Scientist: What surface does this minibinder cover?

Colleague: A patch made mostly of loops, mixing hydrophobic and polar side chains, on the EH domain of the uncharacterized calcium-binding protein C800.10c from Schizosaccharomyces pombe. The structures and all effects on binding are computed predictions, not measurements.

Scientist: The target sequence is: EQTAFDQLFKIADKQDIGVITGEEAVPFLEKSGLAPQVLGQIWQIADAENRGFLTFSGFVIAMRLVALAQEKLPFDYKKSGKIPYFADIHISGVDSSK

The 88-residue starting binder, our first incumbent, is: SYLMYVKTKARALIRLFEYLLDAIEREKARKGLKSQTYKELKAQYEALRAEVEAKIGSRDVKVIEDLVSKGEALKEKVKKLMKEVRKA

Predicted structure:
Amino acid sequence: EQTAFDQLFKIADKQDIGVITGEEAVPFLEKSGLAPQVLGQIWQIADAENRGFLTFSGFVIAMRLVALAQEKLPFDYKKSGKIPYFADIHISGVDSSK
Amino acid sequence: SYLMYVKTKARALIRLFEYLLDAIEREKARKGLKSQTYKELKAQYEALRAEVEAKIGSRDVKVIEDLVSKGEALKEKVKKLMKEVRKA
């Protein structure tokens, strides 16, 4: 789970500066298959301070919400059992389907 | 509106610099590094922040676009320094 989020973060942080800007995040999050309105809600929660970027901790929040949305679970669901799926992204040692 | 979009972009750049320069400072301190470049970029950031604070209320989109342009140029320099400090 942490290893998977680390791998996803490195893929999303294409500039390798330790944060993910909105410009990088939009095309990355679109690969989840979620509707733009859902992605906007996730971003608002993950970037609660409205800074315009995600650190790793904010990215983890976003990833957990994507996984919940892909399972059609509410955002206040306490357990997320899955690593989110992203089209054309492969992660070592993790089954992206489950 | 486009004016609000560019104002949002200018503000986001300032917040990004605040985070990145603070992260650079912490990494330099942890590794015992000294950096004249950091001092120069910090000063450029502070000058840009003051300029943004002074001009962000403008209704002239070109004024705000100029702030964004300066911010994008500074962003490239700060990113380069962050990579260097992380590798050191």

What happens on changing binder Lys79 to Tyr?

Colleague: Lys79, in helix 3, lies against target Gln15 and Ile17. The modelled interaction gets much stronger, and this candidate becomes the incumbent. Tyrosine keeps those partners, while binder Lys83 gains a hydrogen bond to Gln15 and contact with Ile17. A broad ring probably covers the hydrophobic isoleucine better than a flexible, charged chain.

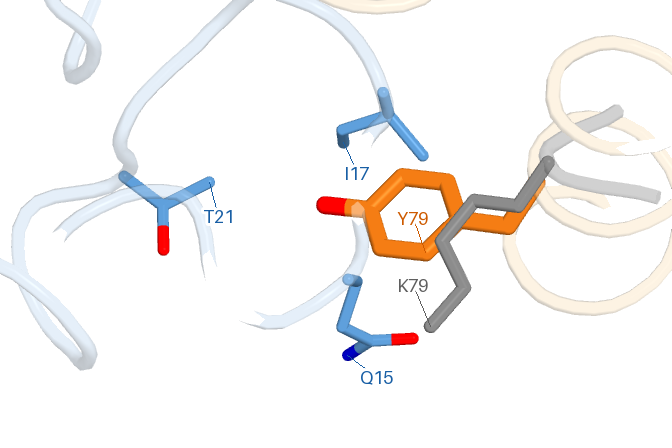
Lys79 to Tyr near target Gln15 and Ile17, with the old side chain gray, the new one orange and target residues blue. These views use one predicted model apiece and draw its polar contacts as dashes; the text goes by what most predictions agree on, which may be fewer bonds.

Scientist: What about Arg15 to Trp, Leu16 to Ile and Met82 to Ala?

Colleague: In helix 1, Arg15 hydrogen-bonds to the target's Asn50 backbone and touches its Arg51, while Leu16 meets its Phe53. Met82, in helix 3, covers target Ile17. This candidate ranks lower and is dropped. The replacements still touch the target, but position 15 loses its hydrogen bond and binder Lys83 loses its contacts. Those losses may outweigh gains such as Ile16 reaching target Val19.

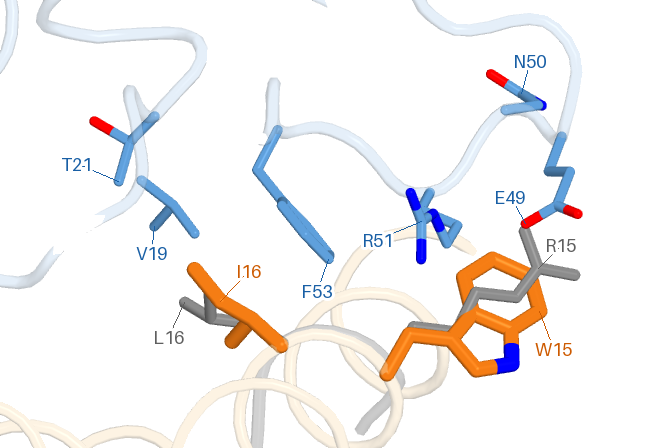
Arg15 to Trp and Leu16 to Ile, near target Val19, Asn50, Arg51 and Phe53.

Scientist: And Tyr79 to Phe?

Colleague: Tyr79 rests on target Gln15 and Ile17. The change is predicted to be harmless, though tyrosine stays. Phenylalanine keeps both partners, suggesting that the ring matters more than the hydroxyl.

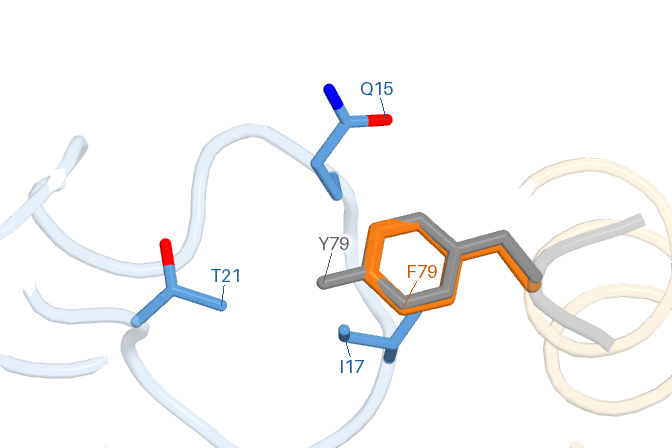
Tyr79 to Phe, beside target Gln15 and Ile17.

Scientist: Gly57 to Asn with Arg86 to Lys?

Colleague: Gly57 sits in a loop off the interface; Arg86, in helix 3, touches target Ile17 and holds target Asp16 by a salt bridge and backbone hydrogen bond. The candidate ranks about level, so the incumbent stays. Lysine, also positive, preserves both links to Asp16.

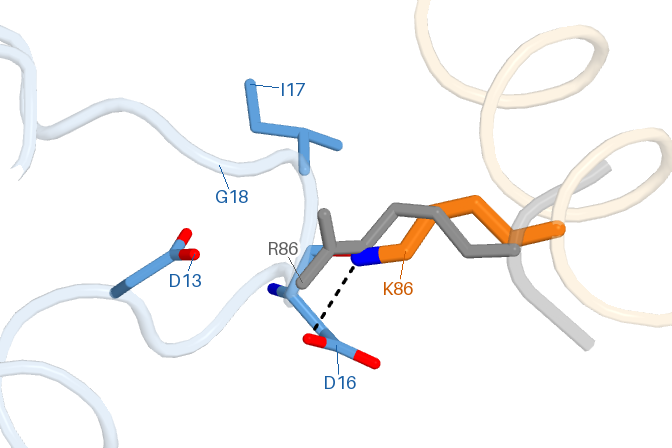
Arg86 to Lys, near target Asp16 and Ile17.

Scientist: Suppose Arg86 to Lys comes with Ala12 to His and Arg15 to Asn?

Colleague: Ala12, in helix 1, only grazes target Arg51; Arg15 engages target Asn50 and Arg51, and Arg86 mainly Asp16. This ranks far higher, and all three changes carry forward. His12 hydrogen-bonds to the side chain and backbone of target Asn50 and nestles against its neighbours Arg51 and Gly52. Asn15 bonds to the Arg51 backbone, and Lys86 retains Asp16. A closer polar fit to the Asn50 loop is a plausible reason, though no change is isolated.

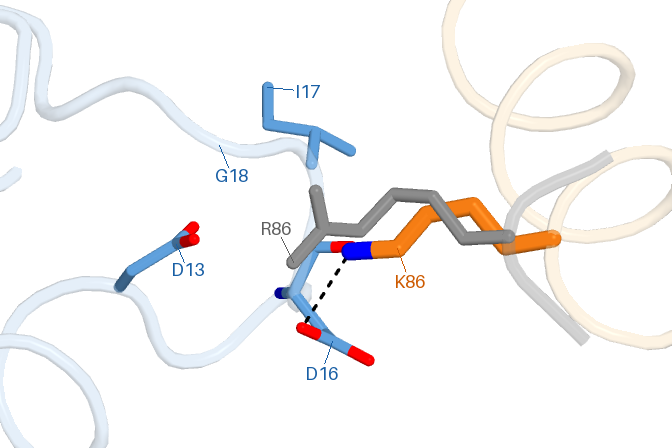
Arg86 to Lys, beside target Asp16 and Ile17.

Scientist: How about Asn15 to Gln, Tyr19 to Phe and Lys83 to Asn?

Colleague: Asn15 bonds to target Arg51; Tyr19, in helix 1, covers target Val19, Phe53 and Thr55; Lys83 meets target Gln15 and Ile17. The ranking hardly moves, and nothing is kept. Phe19 covers the same patch, while binder Gln15 and Asn83 bond to the backbones of target Asn50 and Gln15, respectively, perhaps an even trade.

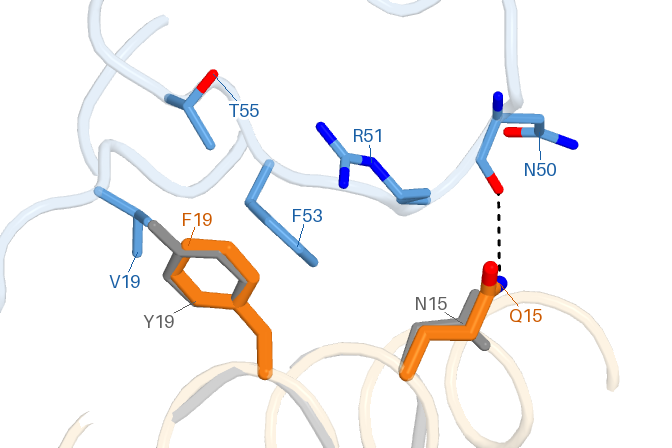
Tyr19 to Phe and Asn15 to Gln, near target Val19, Asn50, Arg51 and Phe53.

Scientist: Arg11 to Asn and Asp66 to Glu?

Colleague: These sit in helices 1 and 3 without lasting target contacts. The pair is predicted to be harmless but is not adopted. Neither replacement engages the target.

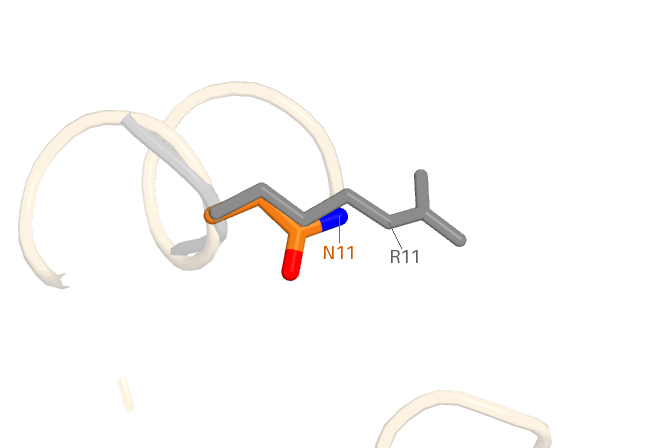
Arg11 to Asn, with no target residue nearby.

Scientist: What of Tyr19 to Thr, Tyr79 to Trp and Lys86 to Arg?

Colleague: Tyr19 covers the target's Phe53 patch, Tyr79 its Gln15 and Ile17, and Lys86 pairs with its Asp16. The modelled interaction gets much weaker, so the incumbent stands. Trp79 and Arg86 keep those partners. Thr19 bonds to target Arg51 but gives up Val19 and Thr55, and binder His12 and Asn15 lose their hydrogen bonds. Threonine may be too small here, although the other changes could contribute.

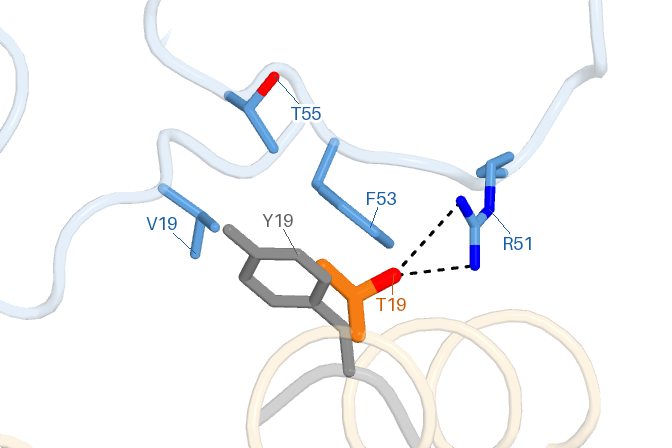
Tyr19 to Thr, near target Val19, Arg51, Phe53 and Thr55.

Scientist: Met82 to Val with Lys83 to Arg?

Colleague: Both touch target Ile17, and Lys83 hydrogen-bonds to target Gln15. The candidate ranks slightly higher and becomes the incumbent. Val82 still meets Ile17, while Arg83 bonds to both the side chain and backbone of Gln15. Arginine's extra hydrogen-bond donors may explain the small gain.

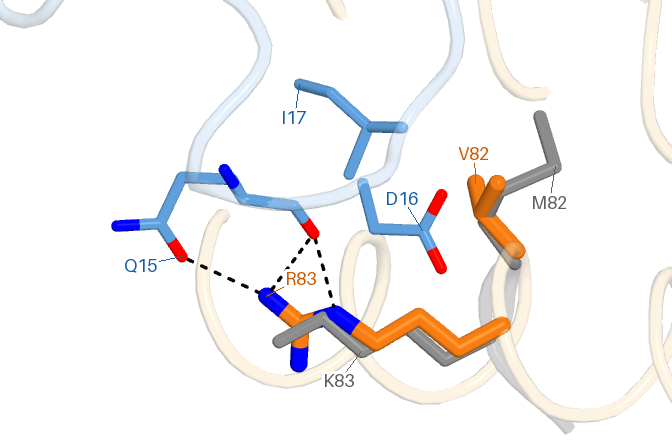
Lys83 to Arg and Met82 to Val, near target Gln15, Asp16 and Ile17.

Scientist: And Asn15 to Asp with Tyr79 to Gly?

Colleague: Asn15 bonds to the target's Arg51 backbone, and Tyr79 lies over its Gln15 and Ile17. The pair is predicted to be harmful and is set aside. Asp15 loses that bond, Gly79 scarcely reaches Ile17, and binder Arg83 loses its bond to the Gln15 side chain. Glycine removes the ring and may also loosen the helix.

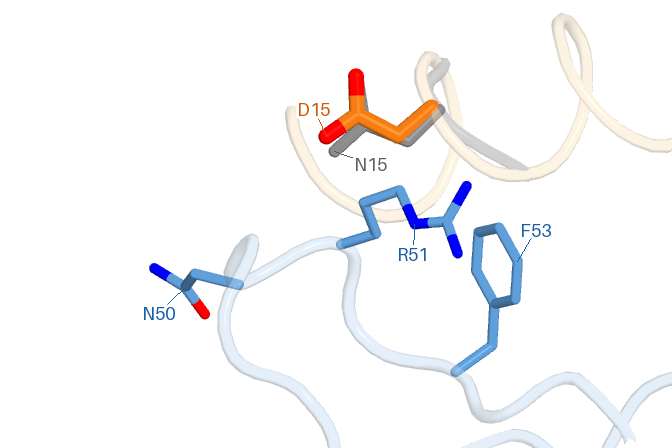
Asn15 to Asp, near target Asn50, Arg51 and Phe53.

Scientist: Lys28 to Leu and Glu51 to Asp?

Colleague: They lie off the interface in helices 1 and 2. The result is a near tie, leaving the incumbent in place. The new side chains also find no target partner.

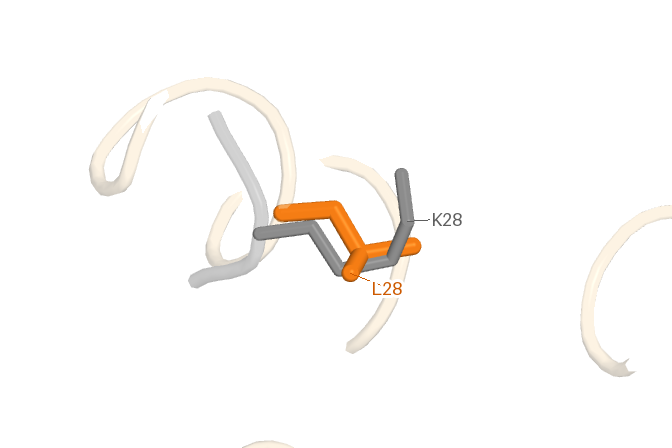
Lys28 to Leu, with no target residue in range.

Scientist: What does Asn15 to Tyr do?

Colleague: Asn15 touches target Arg51 and bonds to its backbone. The modelled interaction holds steady, and asparagine stays. Tyrosine keeps the contact without the bond, so that bond seems dispensable.

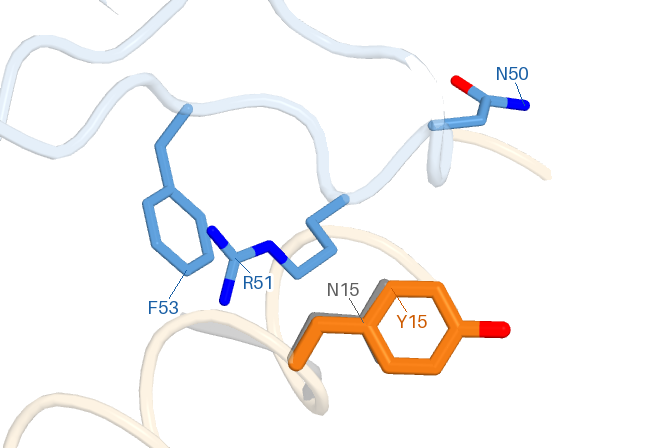
Asn15 to Tyr, beside target Asn50, Arg51 and Phe53.

Scientist: Glu53 to Gln plus Ser69 to Ala?

Colleague: Neither, in helices 2 and 3, has a regular target partner. The candidate ranks about the same and is not kept. Both positions remain outside the interface.

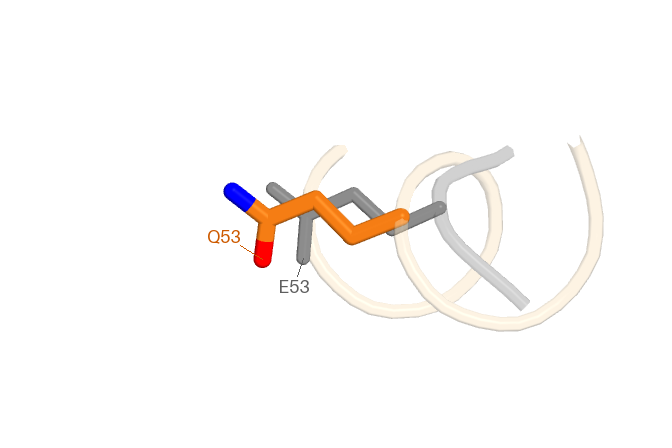
Glu53 to Gln, with no target residue close by.

Scientist: Lys28 to Leu with Ala73 to Val?

Colleague: Like Lys28, Ala73 in helix 3 makes no persistent target contact. Both together are predicted to be harmless, and the incumbent remains. Neither replacement engages the target; binder Lys75 loses its salt bridge to target Glu23, apparently at little cost.

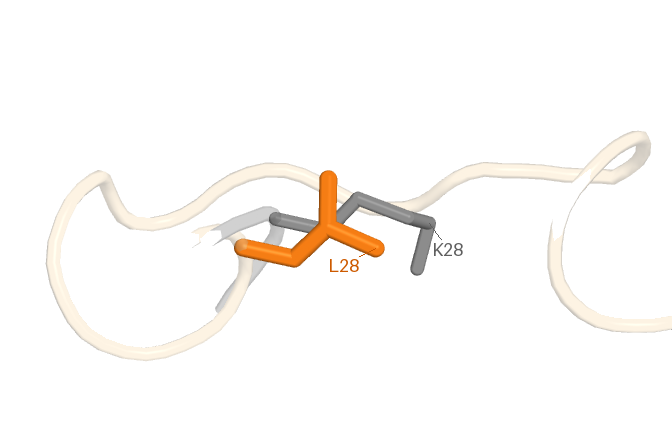
Lys28 to Leu, away from the target.

Scientist: Arg49 to Lys and Glu76 to Thr?

Colleague: These helix 2 and helix 3 residues lack stable target contacts. The ranking is essentially unchanged, as is the incumbent. The replacements add no contacts, and binder Glu72 approaches the similarly charged target Glu23 without evident penalty.

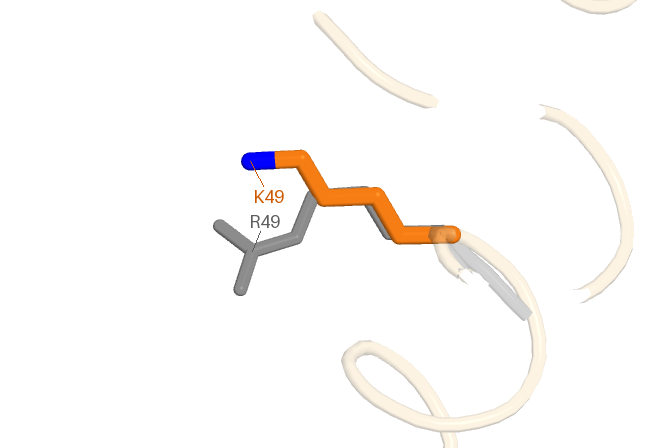
Arg49 to Lys, with no target residue nearby.

Scientist: How does His12 to Gln fare?

Colleague: His12 bonds to target Asn50 and touches Arg51 and Gly52 beside it. The candidate ranks level, so histidine stays. Glutamine keeps the Asn50 side-chain bond and touches both neighbours, which may suffice even though binder positions 12 and 15 lose their bonds to the target backbone.

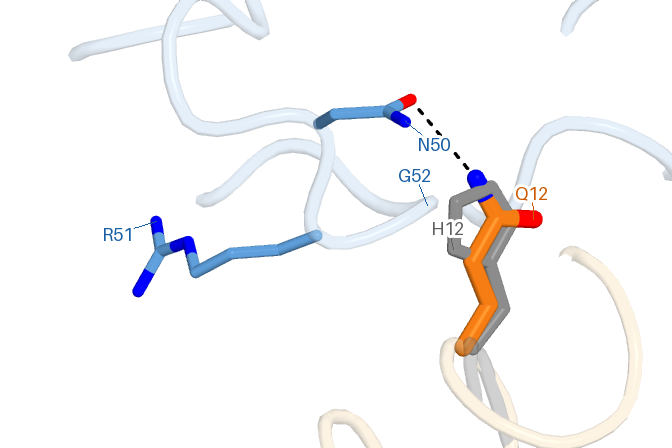
His12 to Gln, near target Asn50, Arg51 and Gly52.

Scientist: Phe17 to Leu, Lys28 to Leu and Lys87 to Tyr?

Colleague: None consistently touches the target. The modelled interaction is about as strong as before, and none carries forward. Tyr87, ending helix 3, adds a hydrogen bond to target Asp16; the contacts do not clearly explain why that brings no gain.

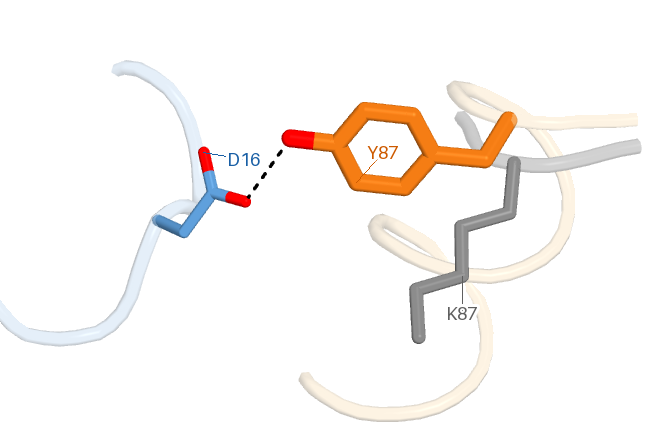
Lys87 to Tyr, beside target Asp16.

Scientist: And Asn15 to Asp alone?

Colleague: Asn15 bonds to the target's Arg51 backbone. The change is predicted to be harmless, though it is not kept. Aspartate touches Arg51 without that bond, which points to Tyr79 to Gly as the likely culprit in the earlier pair.

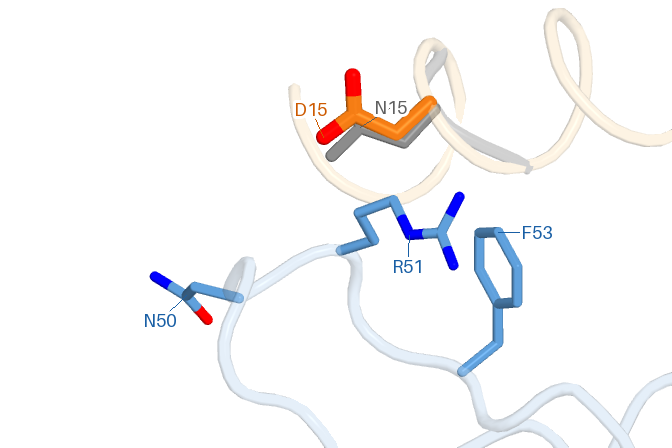
Asn15 to Asp, beside target Asn50, Arg51 and Phe53.

Scientist: Which candidate is best overall?

Colleague: The one carrying Ala12 to His, Arg15 to Asn, Lys79 to Tyr, Met82 to Val, Lys83 to Arg and Arg86 to Lys. It ranks far higher than the start, with a confidently predicted interface: SYLMYVKTKARHLINLFEYLLDAIEREKARKGLKSQTYKELKAQYEALRAEVEAKIGSRDVKVIEDLVSKGEALKEKVYKLVREVKKA

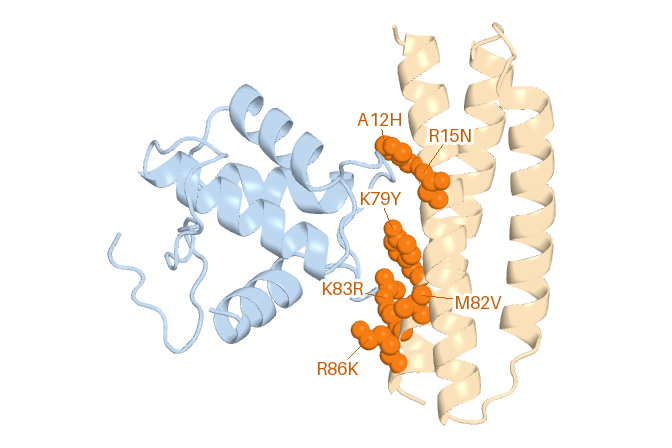
The final complex, with the target pale blue, the binder pale orange and side chains that differ from the start as orange spheres.

Scientist: So what does this target want from a binder?

Colleague: The predictions favor aromatic rings, tyrosine or phenylalanine, at binder position 79, over target Gln15 and Ile17, and at 19, over target Val19, Phe53 and Thr55. Binder Leu16 and Val82 add hydrophobic contact alongside. They also favor histidine or glutamine at 12 to bond with target Asn50, a hydrogen-bonding residue such as arginine at 83 for target Gln15, and a positive residue at 86 facing target Asp16, though nothing else is tried there. Position 15 is tolerant, and the changes away from the interface make little difference. Avoid lysine or glycine at 79 and, less certainly, a small side chain at 19.